# Mutating a nanobody against a chemoreceptor zinc-binding protein

The target is a chemoreceptor zinc-binding domain-containing protein from Roseicella aquatilis.

Target sequence: MTGFPRVPSRIVNCGAVRMSEFLNSAISAHLSWKGQLRRAMESPTSLNVAEAESDCLCSLGKWLQGTKGKERDSSEFKSLVASHATFHKAAGRVARLIQAGKQQEATAALEGGEFATASKETVKAIMALKTKLAAA

Starting nanobody, numbered sequentially along its chain: QVQLVEYGGGSVQAGGYLRLSCVASGSDFFILDAGWYRQAPGKERELVASIDFLDKTKYADSVKGRFTISRDNAKNTVYLQMNSLKPEDTAVYYCAAEIYTTGTKNYWGQGTQVTVSS

All structures and binding outcomes here are computed predictions, not measurements.

## Step 1: D28->P and T102->M

What do proline in the binder's CDR1 loop and methionine in CDR3 do?

Result: The pair is predicted to impair binding and is dropped. Binder D28 originally forms a salt bridge with target K130, and T102 grazes target T131. The variant cannot be placed reliably. Proline may constrain the loop, but neither mutation is tested alone.

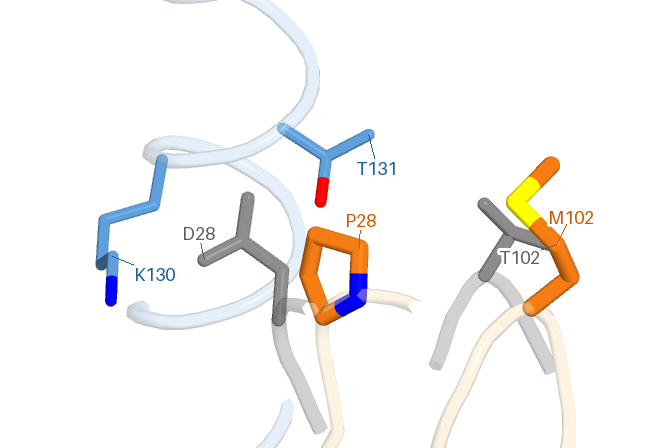
D28->P and T102->M near target K130 and T131, with old side chains gray, new ones orange and target residues blue. Dashes in these pictures mark polar contacts in a single prediction; the text counts only contacts that most of the models share.

## Step 2: D28->S and Y100->F

How does serine in CDR1 fare alongside phenylalanine in CDR3?

Result: Predicted affinity is essentially unchanged, so the starting design stays. Binder S28 gives up the salt bridge and only brushes target M127 and T131. Binder F100 keeps tyrosine's contacts with target K124 and M127 and adds A128, suggesting that the hydroxyl is unnecessary for this packing.

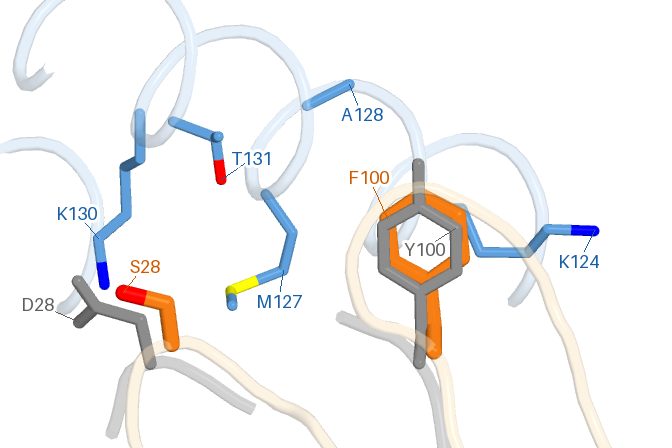
D28->S and Y100->F with target K124, M127, A128, K130 and T131.

## Step 3: D28->L and T102->G

What if CDR1 takes leucine and CDR3 takes glycine?

Result: This is a better predicted binder, and both mutations are carried forward. Binder L28 trades the salt bridge for glancing contact with target M127, K130, T131 and A134, while G102 has no lasting partner. The salt bridge appears dispensable. Leucine may suit this partly nonpolar patch, though glycine's flexibility could also matter.

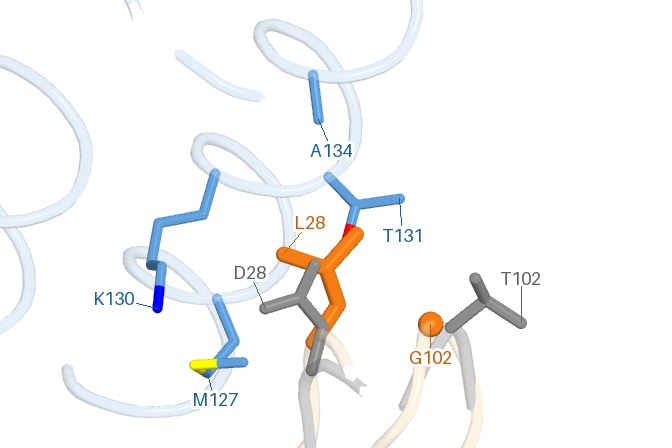
D28->L and T102->G with target M127, K130, T131 and A134.

## Step 4: F30->N and L54->I

What follows from asparagine in CDR1 and isoleucine in CDR2?

Result: Predicted affinity decreases sharply, and neither mutation is kept. Beforehand, binder F30 rests against target I27, L31, V123 and M127, and binder L54 against target K34, F115, A116 and S119. The variant's placement is uncertain. A small polar amide probably replaces the ring poorly, and isoleucine's different branching may add to the cost.

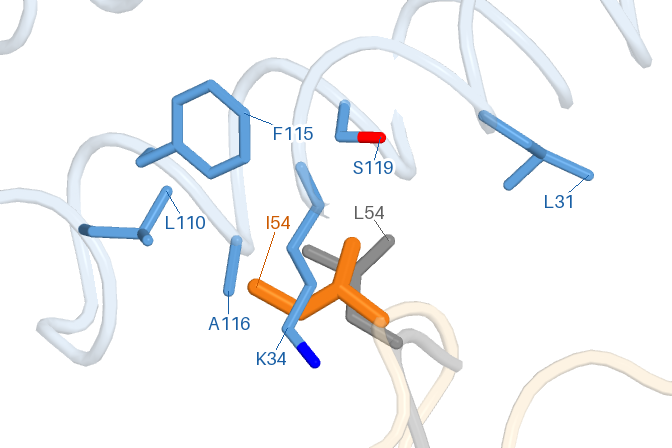
L54->I with target L31, K34, L110, F115, A116 and S119.

## Step 5: E98->W

How does exchanging a CDR3 acid for tryptophan affect the design?

Result: The mutation is computed to be strongly unfavorable and is discarded. Binder E98 forms a salt bridge with target K120, whereas the W98 variant yields no dependable complex. Lost charge pairing, added bulk or both are plausible causes.

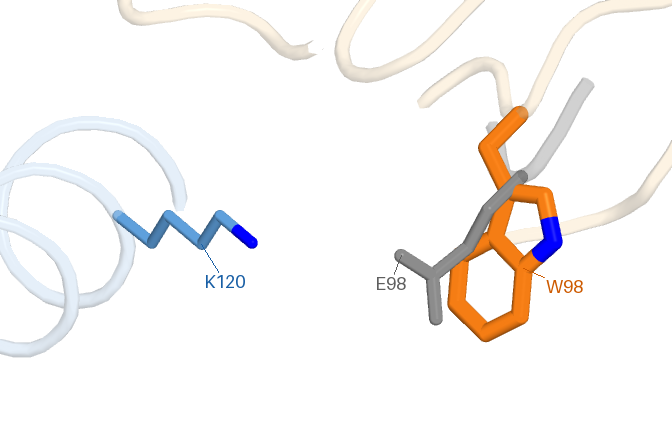
E98->W with target K120.

## Step 6: L28->A and F30->I

What happens with two smaller nonpolar side chains in CDR1?

Result: The variant is less likely to bind, by the model, so the step 3 design stays. Binder A28 only skims target M127. Binder I30 keeps M127 but loses the ring's contacts with target I27, L31 and V123. New hydrogen bonds join binder K56 to the backbone of target E111 and binder T104 to target K124, apparently without making up for the lost packing.

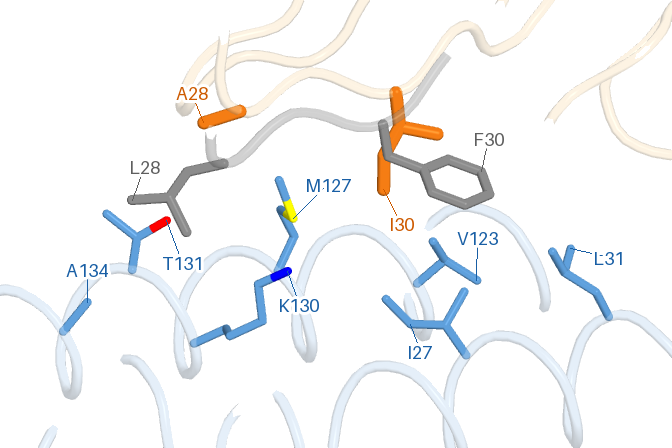
L28->A and F30->I with target I27, L31, V123, M127, K130, T131 and A134.

## Step 7: F53->Y and Y100->F

What comes of adding a hydroxyl in CDR2 and removing one in CDR3?

Result: This is a much poorer predicted binder and is set aside. Binder F53 lies against target L31, S119, K120 and V123, but the variant's contacts cannot be trusted. Since Y100->F appears in the neutral pair of step 2, suspicion falls on Y53, whose hydroxyl may lack room or a partner.

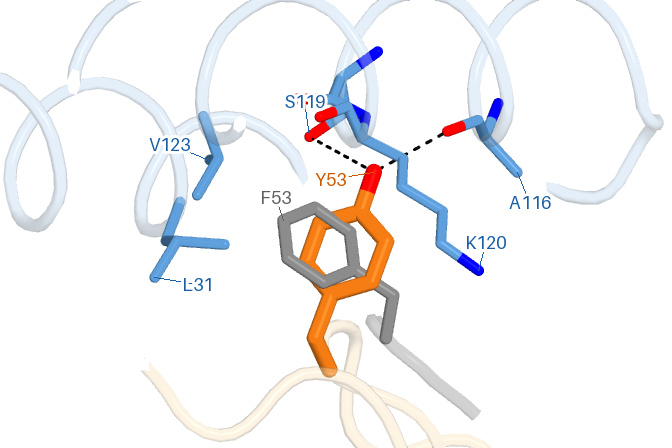
F53->Y with target L31, A116, S119, K120 and V123.

## Step 8: F29->I and I31->L

How do two hydrophobic exchanges within CDR1 play out?

Result: Predicted affinity increases, making this the best design so far. Binder position 29 grazes target M127 before and after, and binder position 31 has no consistent target contact in either form. These contacts do not explain the gain; an effect on loop shape is possible.

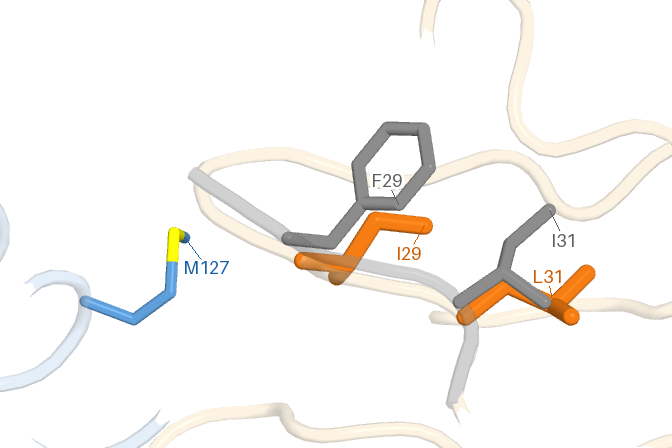
Binder F29->I and I31->L with target M127.

## Step 9: F30->Y and L32->E

What do a hydroxyl and a negative charge bring to CDR1?

Result: They are predicted to impair binding severely and are not retained. In the best design so far, binder F30 meets target I27, V123 and M127, and binder L32 lies along target K120 and K124. The variant has no reliable placement. Glutamate might seem suited to lysines, but leucine may be using their hydrocarbon stems, and tyrosine adds polarity at a nonpolar patch.

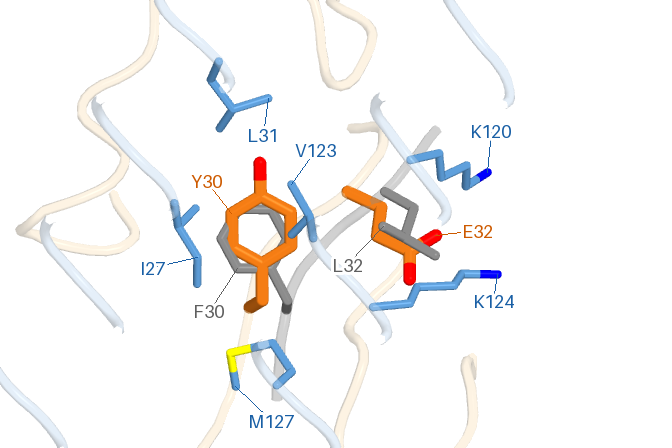
F30->Y and L32->E with target I27, L31, K120, V123, K124 and M127.

## Step 10: F53->Y and L54->D

How does CDR2 respond to tyrosine and aspartate side by side?

Result: The pair is computed to be highly unfavorable and is dropped. Binder L54 makes a backbone hydrogen bond with target K34 and nestles against K34, F115, A116 and S119; the new contacts are uncertain. Aspartate may be costly to bury there, but Y53, already suspect from step 7, could explain the loss too.

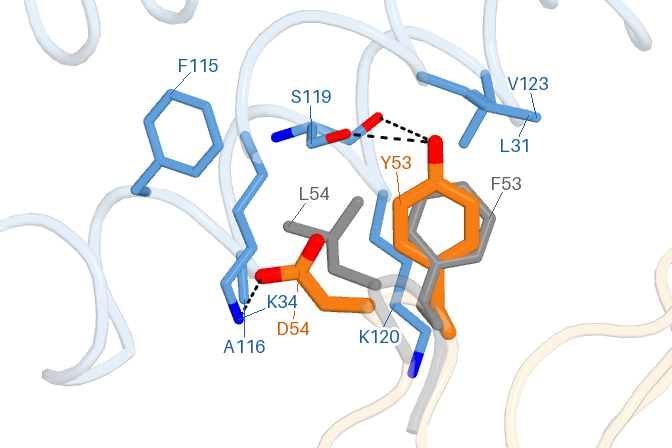
F53->Y and L54->D with target L31, K34, F115, A116, S119, K120 and V123.

## Step 11: F30->N

What does asparagine at this CDR1 position do by itself?

Result: By the model, the variant is far less likely to bind, so F30 stays. Without that ring against target I27, V123 and M127, no convincing complex emerges. This isolates the importance of binder position 30 and suggests that F30->N could account for step 4, leaving L54->I unresolved.

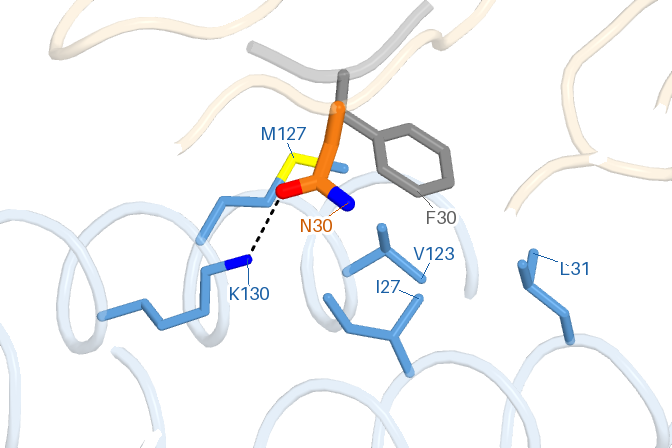
F30->N with target I27, L31, V123, M127 and K130.

## Step 12: F30->S and L32->F

What if CDR1 carries its ring at position 32 instead of 30?

Result: Predicted affinity decreases steeply, and the step 8 design stands. Binder S30 retains only target M127, losing I27 and V123. Binder F32 keeps target K120 and K124 and adds V123, yet seemingly cannot replace the packing lost at position 30.

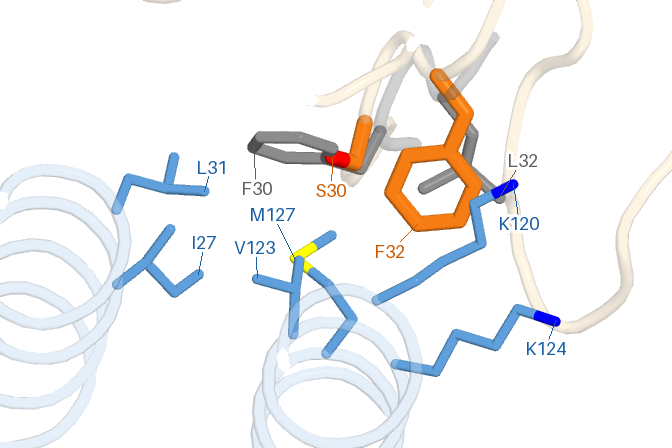
F30->S and L32->F with target I27, L31, K120, V123, K124 and M127.

## Step 13: L32->F and D33->P

How do neighboring phenylalanine and proline fare in CDR1?

Result: They give a far poorer predicted binder and are discarded. Binder L32 normally leans on target K120 and K124, while binder D33 forms a salt bridge with K120. The variant's arrangement is uncertain. Proline removes the charge and may distort the loop, although F32 could share the blame.

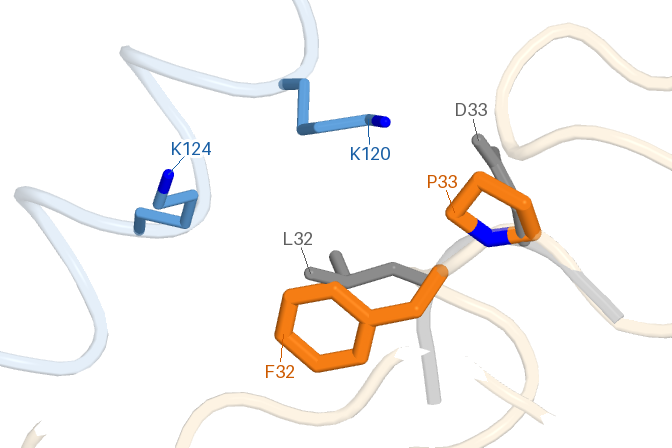
L32->F and D33->P laid onto the earlier design's pose, with target K120 and K124.

## Step 14: D33->N and E98->K

What happens when a CDR1 acid turns neutral and a CDR3 acid turns basic?

Result: The change is computed to be very unfavorable, so both acids stay. Binder D33 and E98 each form a salt bridge with target K120, and the variant cannot be positioned with confidence. Asparagine lacks the charge and lysine probably repels K120. Together with step 5, this points to a need for negative charge here.

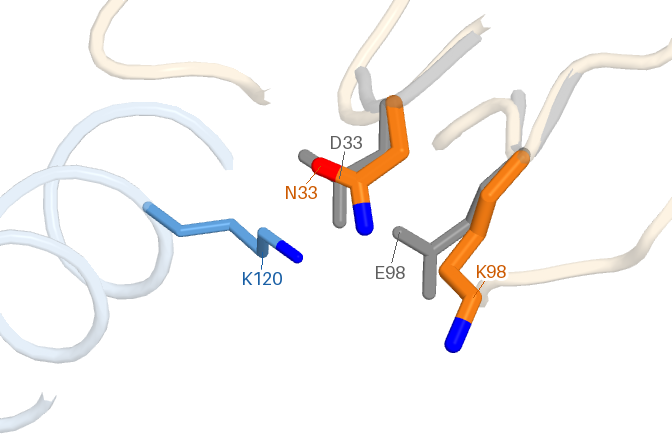
D33->N and E98->K laid onto the earlier design's pose, with target K120.

## Step 15: F53->L

What does leucine do in place of this CDR2 ring?

Result: The mutation is predicted to improve binding and is kept. Binder L53 retains target L31, K120 and V123 but gives up S119, while binder L28 now settles against target T131. The smaller side chain may let the loops seat more comfortably on the target's helices.

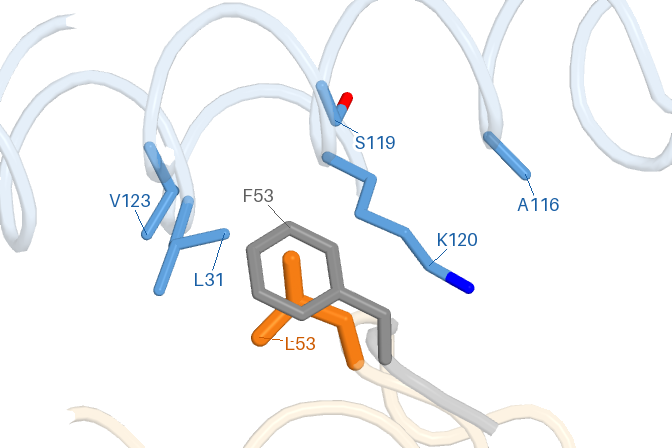
F53->L with target L31, A116, S119, K120 and V123.

## The design with D28->L, F29->I, I31->L, F53->L and T102->G

The best design overall combines steps 3, 8 and 15. It is a far better predicted binder than the start, with a confidently modelled interface.

Final sequence: QVQLVEYGGGSVQAGGYLRLSCVASGSLIFLLDAGWYRQAPGKERELVASIDLLDKTKYADSVKGRFTISRDNAKNTVYLQMNSLKPEDTAVYYCAAEIYTGGTKNYWGQGTQVTVSS

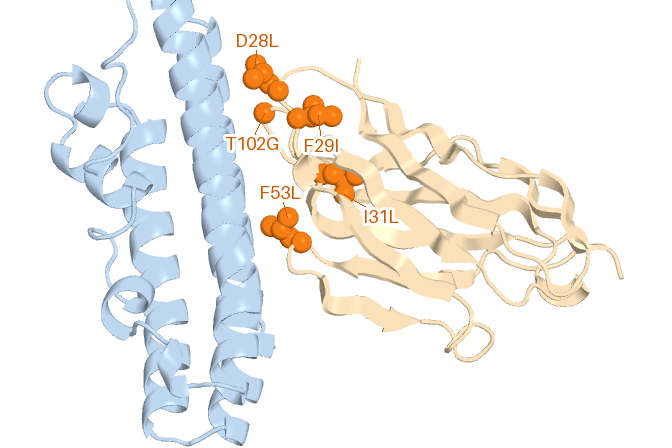
The whole final complex, with the target pale blue, the binder pale orange and side chains that differ from the start as orange spheres.

## What this target wants from a binder

The predictions favor hydrophobic packing across the target's helices, plus two binder acids, D33 and E98, paired with target K120. At binder position 30, phenylalanine covers target I27, L31, V123 and M127, and every variant replacing it is a poorer predicted binder. At position 53, leucine is favored over phenylalanine.

Binder L32 on target K120 and K124, binder L54 on target K34, F115, A116 and S119, and binder Y100 on target K124, M127 and A128 extend the packing, though none is mutated alone. Binder L28 with G102, and I29 with L31, are supported only as pairs.

The predictions argue against smaller or more polar residues at position 30 and against giving up the acids facing target K120. With less certainty, because the mutations come in pairs, they also disfavor proline at 28 or 33, tyrosine at 53, phenylalanine at 32, and acids at 32 or 54.